Biochemist: The target is a sortase family protein from Nocardioides scoriae, possibly just one domain: MSGGRLRRAAPALLVVGLGVAAGCGTTPSGDAATASSGPTADGTVAPRAVEATPARRAGAQRPEVPQQLLLPAGDAVQLAAVDTRSDGLLEVPDDVRRAGWWRGGARVGDPFGVTLLAGHVDSATQGLGAFASLLEVEAGDHFVLSSATLQQTFVATSRELVEQGPLTGRTDLTDPAGERRIVLVTCAPPYDASRGGYQRLAVVTATSLGAPVRRGGAR

The starting design is a 92-residue minibinder: KKKKKKVDYYEVDVDEDDDGVKVERVVYLSEYDEDEGTYTVYVRIHYLTEDGEDEVIVFEYEYEVDGDEDVDEEAIVESAIDRALEEEFGIR

Backbone model:
């Protein structure tokens, strides 16, 4: 699992400081059993001629910081860069009308990886939050993520409810690698004040619907 | 088309270069295109500029596999990462 151990700890390690033996292939000491079940030769990873053949550079690009998310209902949400907290939860801007974008994740124009977004469902002092509508998202709904010069459409593929808590055990949701997608998180019912409030998280996953285009697109 | 995708992550301890730039994280994606016989490796580098701004750059590398050659994908990926760090940041 990419990022499966906290040594992969890309999301948690930014905040948890996990010693990430960098997936340094400690697993290659493992059972790369190619013959069904027989022990794989320990020297299977021995260097081959390929070490002398460097890859050719084919391109370079600078993905852009996400600035705005357009929700399926048409509301625009301004994004702020955030970090994960020491307890593993993603920071969310105090302004309930904004959402946080985890700065360790993928940006607009990135060819792979997750952009993780978190926002409020509501607040006692400010009312309805920017991500309240996530509780009603359905598969097929569109989001548009925009940066300074680019925008890209994503289509919702799932909405699930998970236990309230740090997302460190859900590496599939916070893995900065992985297929290009956005993951949006907000609190979800039930609400129980005696147990700290919302008991669940709503998690929406949306995959890219086409390549990013220049902002203002029709030009 | 039978592409094989592998996505993984490195945390890199690197020295700052002369300009105070600090590489924080390297993430990669490698893909194999059986029809063309090529591995493509994307290398995404997260770094802090001298002014403390978070920046990202993504490099794309291609490696052609000749027919029946044994392929060490890990070596290809490491070569791409090492090259990206060396060429862009002067890091070994």

Where do they meet?

Structural biologist: Binder strand 5 pairs with the target strand running from R56 to Q61, while strands 3 and 4 cover target loops around F112 and P176. All structures and binding effects here are computed, and none is measured.

Biochemist: Could the binder mutations R25D, V58Y, Y61N and E62Q give it a tighter predicted hold?

Structural biologist: R25 grazes target W102 and G104. V58 rests on target P63 and P111, Y61 on A55 and R57, and E62 pairs with the target's R56 backbone. The predicted hold is far looser, with no reliable pose. Tyrosine may crowd the prolines, but simultaneous changes obscure the cause.

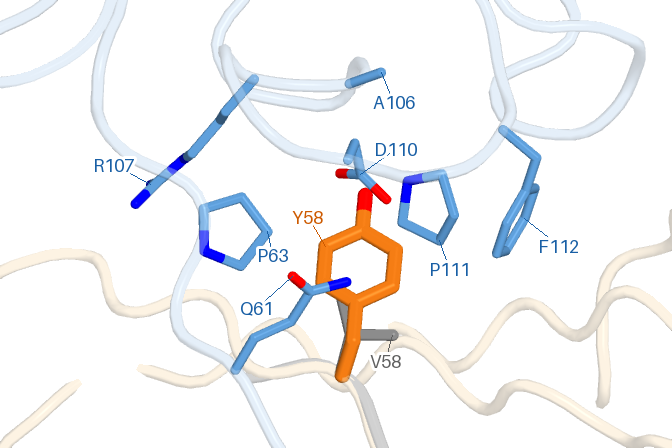
V58Y laid onto the earlier pose near target P63 and P111, with the old side chain gray, the new orange and target residues blue. Here and below, any dashes link polar atoms that lie close in one sampled model; the text counts only contacts that most of the models share.

Biochemist: Is the L29M, E60K mutant predicted to bind less well than the incumbent, our best so far?

Structural biologist: L29 touches target F112, and E60 pairs with the backbone of target A58 and G59. The mutant is predicted to bind better and becomes the incumbent. Both positions keep their contacts, and binder D54 gains packing against target R103. Lysine might ease repulsion among the binder's many acids, but the contacts leave the gain largely unexplained.

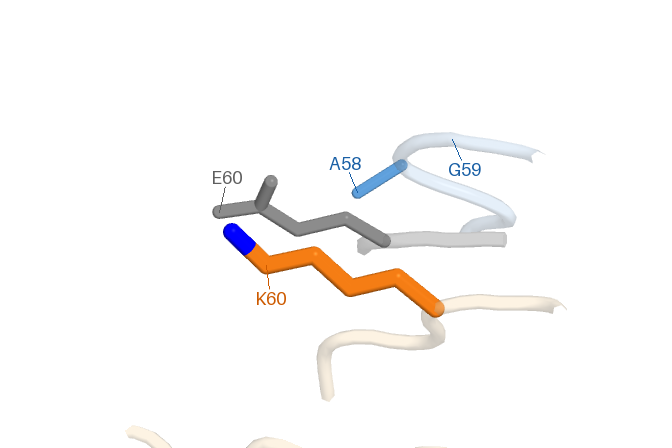
E60K beside target A58 and G59.

Biochemist: Do Y10G, Y42L, F59V and E64P improve modelled binding?

Structural biologist: Y42 lies on target P111 and F112, and F59 on target R57 and A60. Y10 and E64 make only glancing contact. Predicted binding improves, so all four carry forward. L42 keeps both partners, V59 keeps R57, and binder Y9 reaches target F112 and G178. Smaller side chains may let the surfaces settle together, though no mutation earns individual credit.

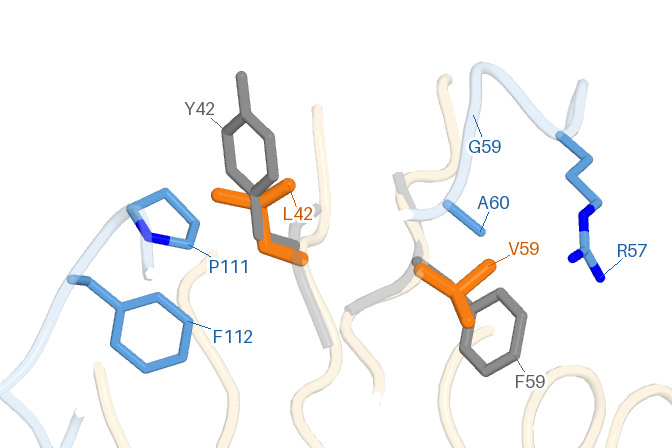
F59V and Y42L near target R57, P111 and F112, with the old binder laid onto the new pose.

Biochemist: Is the combination D15F, D17N, Y47H and D82N expected to be deleterious?

Structural biologist: Y47 hydrogen-bonds to target R62, while the aspartates have no lasting contacts. The prediction is neutral, so the incumbent stays. H47 only brushes R62, F15 meets target R5 and L6, and binder E55 forms a salt bridge with R62. Gains and losses may cancel.

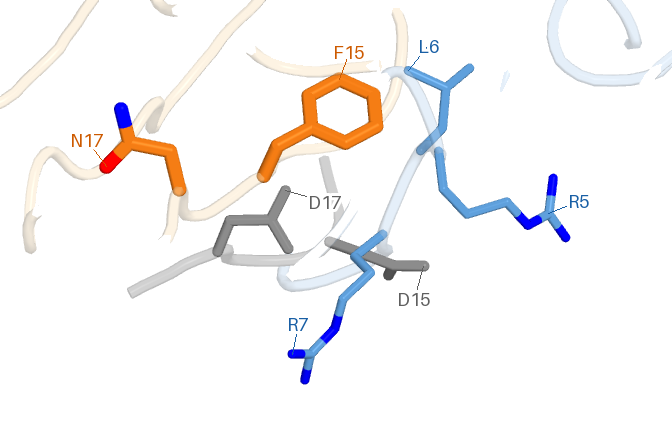
D15F and D17N near target R5, L6 and R7, with the old binder laid onto the new pose.

Biochemist: Tell me what V27I, K60F, E87Q and F89V do to computed affinity.

Structural biologist: V27 contacts target F112, P176 and A177. K60 pairs with the target strand, E87 bridges to target R57, and F89 has no steady partner. Predicted affinity is essentially unchanged, and the incumbent stays. I27 keeps its partners, F60 spreads across target A58 to Q61, and Q87 loses the bridge. That bridge may be dispensable.

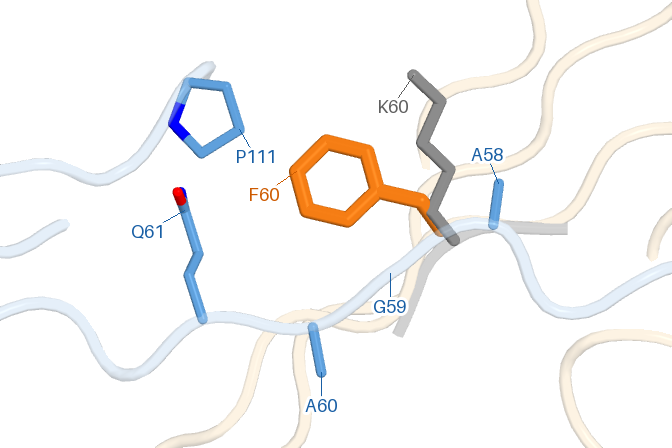
K60F along target A58 to Q61, with the old binder laid onto the new pose.

Biochemist: Could I57L, E62K, E78Q and E88S tighten the predicted hold?

Structural biologist: I57 leans on target R62, E62 and E88 form salt bridges with target R56 and R57 respectively, and E78 skims target A12. The modelled hold is far looser, and no dependable pose emerges. Removing two bridges and placing lysine beside arginine plausibly disrupts the charge match.

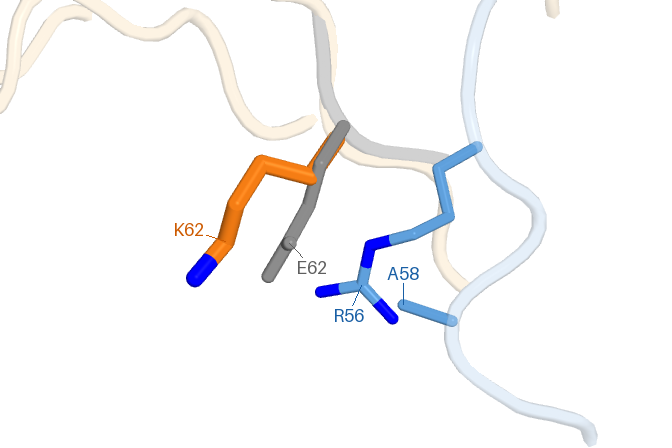
E62K near target R56 and A58, laid onto the earlier pose.

Biochemist: Is the Y9N, K60L, E78Q, R83I mutant expected to bind less well?

Structural biologist: Y9 covers target F112 and A177 to E179, and R83 hydrogen-bonds to the target's A55 backbone. K60 and E78 sit as before. The mutant is predicted to bind about as well, so the incumbent stays. N9 retains only A177 and I83 loses the hydrogen bond, suggesting both are secondary supports. L60 keeps the strand pairing, which uses backbone atoms.

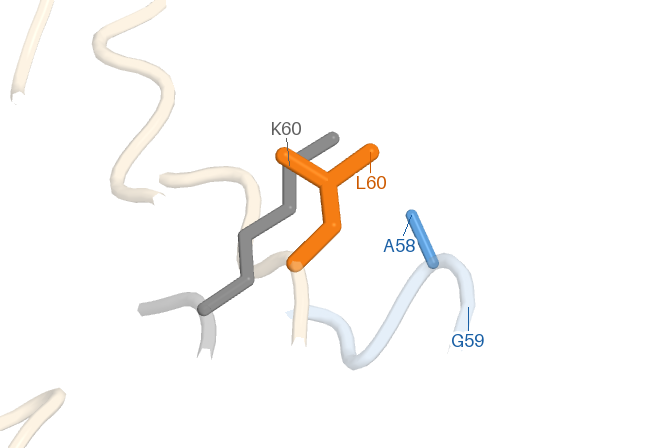
K60L beside target A58 and G59.

Biochemist: Is modelled binding improved by D19N, R25K, R44Q and E78D?

Structural biologist: R44 forms a salt bridge with target D110 and hydrogen-bonds to the backbones of target F112 and P176. R25 rests on target W102 and P176, while D19 and E78 contribute little contact. Predicted binding declines sharply. Q44 keeps just a hydrogen bond to D110, and K25 disengages. Glutamine lacks arginine's charge and reach, so R44Q is the likeliest culprit, though it isn't isolated.

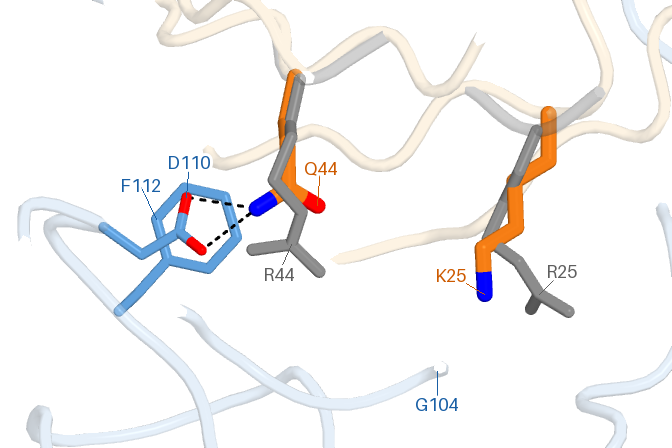
R44Q and R25K near target G104, D110 and F112, with the old binder laid onto the new pose.

Biochemist: Is E87W with G90N predicted to be deleterious?

Structural biologist: E87 has its bridge to target R57, and G90 has no regular partner. The pair is neutral in the prediction and isn't kept. W87 lies against R57, so aromatic packing on the arginine may substitute for the charge pair.

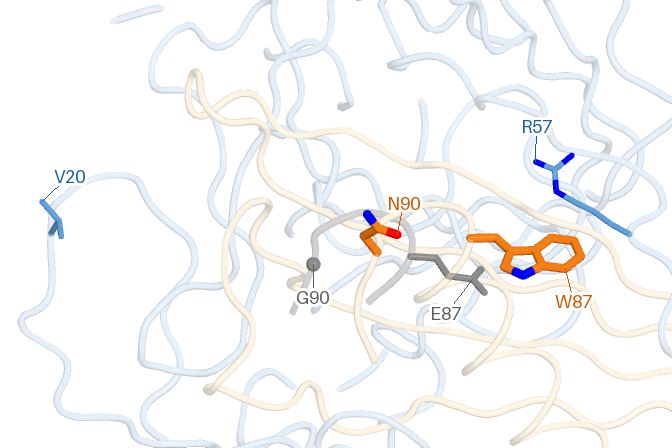
E87W and G90N with target V20 and R57.

Biochemist: What do E11I, V58T, D66W and D82V do to computed affinity?

Structural biologist: V58 sits on target P63 and P111, E11 grazes target P176, and neither aspartate is steadily engaged. The mutations lower predicted affinity. T58 hydrogen-bonds to target D110 but loses P63, while I11 packs against P176 and W66 against target T53. Threonine resembles valine in shape, so its polarity may be the problem beside those prolines.

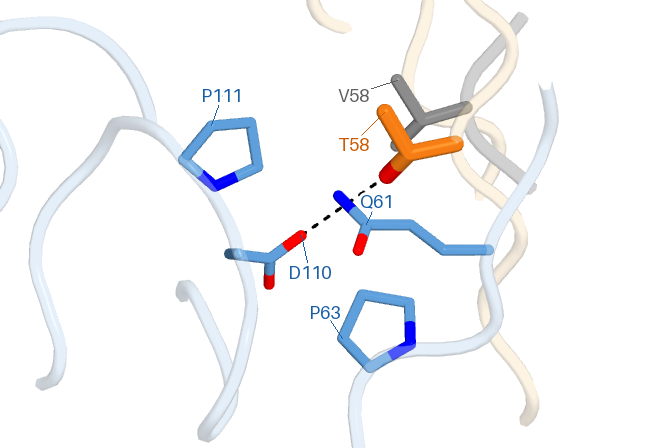
V58T among target Q61, P63, D110 and P111.

Biochemist: Could D15I, V58H, V59Y and E78L give a tighter modelled hold?

Structural biologist: V58 has its two prolines, V59 touches target R57, and D15 and E78 are peripheral. The predicted hold is looser. H58 reaches target F112 but gives up P63, Y59 adds target A60, and binder E88 loses its bridge to R57. Histidine probably fits the proline patch poorly, although its companions may share the blame.

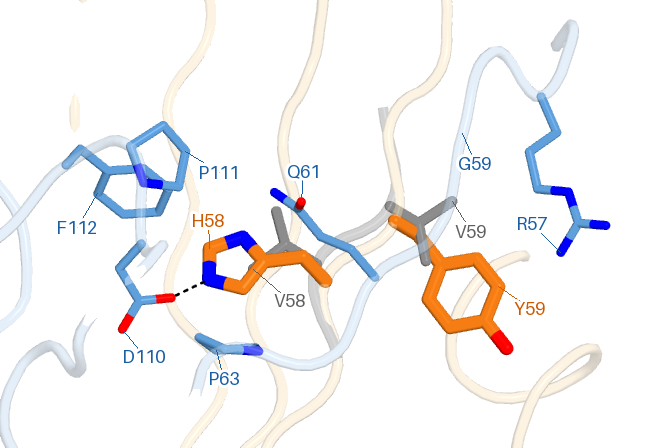
V58H and V59Y near target R57, P63, P111 and F112.

Biochemist: Is the D8S, E11S, V27D, M29K mutant predicted to bind less well?

Structural biologist: V27 spans target F112, P176 and A177, and M29 touches F112. E11 brushes P176, while D8 has no stable contact. The mutant is predicted to bind better and becomes the incumbent. D27 and K29 both pack only against F112, and binder R25 gains a hydrogen bond to the target's G104 backbone. The serines may reduce repulsion near target D175 and E179, but the contacts offer no clear explanation.

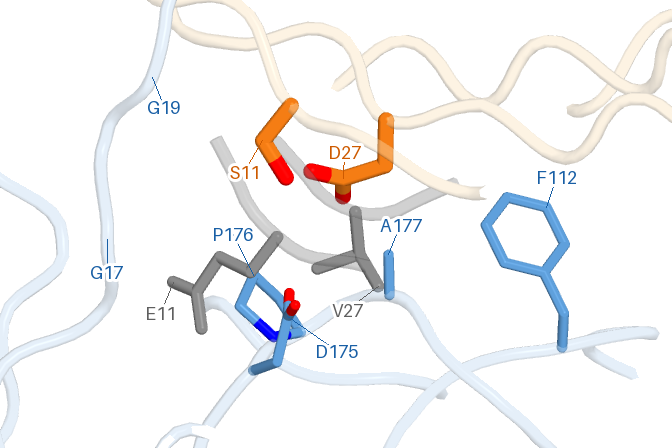
V27D and E11S near target F112, D175, P176 and A177.

Biochemist: Do V12M, K29Y, K60Y and D70V improve on that prediction?

Structural biologist: K29 touches target F112 and K60 pairs with the target strand. D70 skims target A49, and V12 has no steady partner. Predicted binding declines. Y60 adds contacts, including a hydrogen bond to target Q61. Y29 reaches target G178 and E179, while binder Y9 loses F112 and E179. The tyrosines at 9 and 29 may compete for one surface.

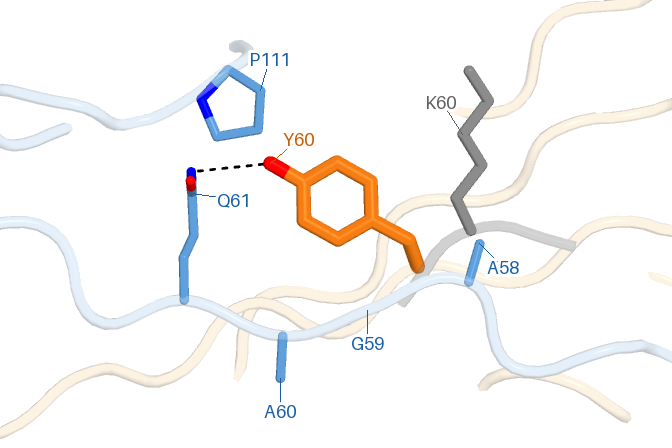
K60Y beside target A58 to Q61 and P111.

Biochemist: Are Y28N, V58T, Y61K and I76V expected to be deleterious?

Structural biologist: V58 pairs with the target's Q61 backbone beside the prolines, and Y61 lies on target R57. Y28 and I76 make only light contact. The set is predicted to be strongly deleterious. T58 now pairs with target A58 and loses P63, while K61 leaves R57 for target T53 and A55. The strand seems to slip out of register, perhaps helped by repulsion between lysine and arginine.

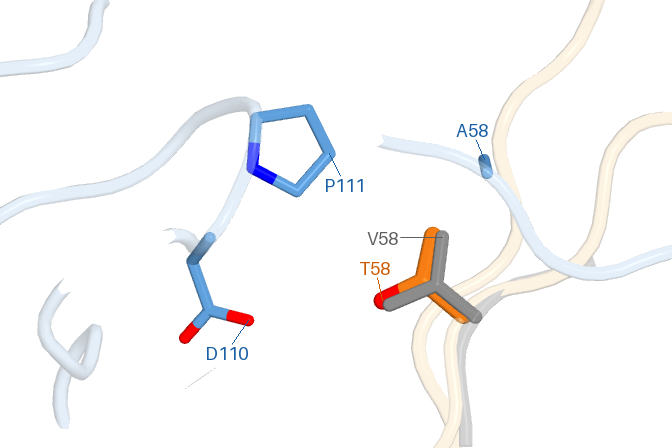
V58T near target A58, D110 and P111, with the old binder laid onto the new pose.

Biochemist: Tell me what D17Y, K22H, K60E and S79D do to predicted affinity.

Structural biologist: K60 has its backbone pairing, S79 grazes target E51, and the other two lack steady contacts. Computed affinity is about unchanged, so the incumbent stays. E60 preserves the pairing and D79 meets target V50. Tolerating glutamate again suggests that the earlier gain from L29M and E60K wasn't simply about charge.

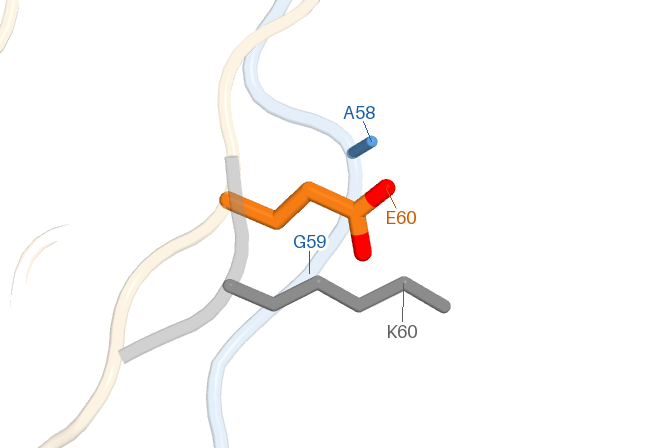
K60E beside target A58 and G59.

Biochemist: Could L42N, V58K, D70L and E87M tighten the modelled hold?

Structural biologist: L42 and V58 together cover target P63, P111 and F112. E87 bridges to target R57, and D70 skims target A49. The predicted hold is far looser, without a credible pose. Other replacements of E87 were tolerated, so I suspect the polar and charged side chains facing that nonpolar patch.

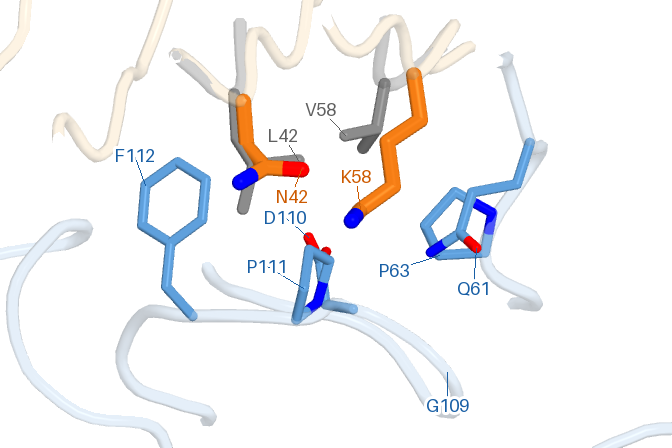
V58K and L42N near target P63, P111 and F112, laid onto the earlier pose.

Biochemist: Which design is best overall?

Structural biologist: The one combining D8S, Y10G, E11S, V27D, Y42L, F59V, E60K and E64P with lysine at 29. It is predicted to bind far better than the start, with a confidently modelled interface.

Its sequence is: KKKKKKVSYGSVDVDEDDDGVKVERVDYKSEYDEDEGTYTVLVRIHYLTEDGEDEVIVVKYEYPVDGDEDVDEEAIVESAIDRALEEEFGIR

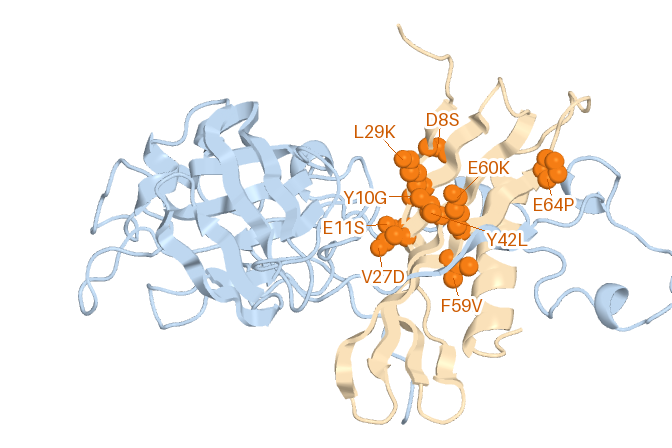
The final complex, with the target pale blue, the binder pale orange and side chains differing from the start as orange spheres.

Biochemist: What does this target want from a binder?

Structural biologist: The predictions favor a strand paired in register with target R56 to Q61, through binder positions 58, 60 and 62. They favor compact, nonpolar V58 and L42 over target P63, P111 and F112, and R44 linking target D110 to the nearby backbone. Acidic D54, E62 and E88 suit target R103, R56 and R57, with Y61 also resting on R57 and R25 reaching target G104. Positions 60 and 87 tolerate varied side chains.

The predictions argue against polar or bulky replacements at 58, shortening R44, and lysine at 61 or 62 beside the target's arginines. These mutations always came in groups, so each warning is an inference. Extra contacts alone don't reliably improve predicted binding.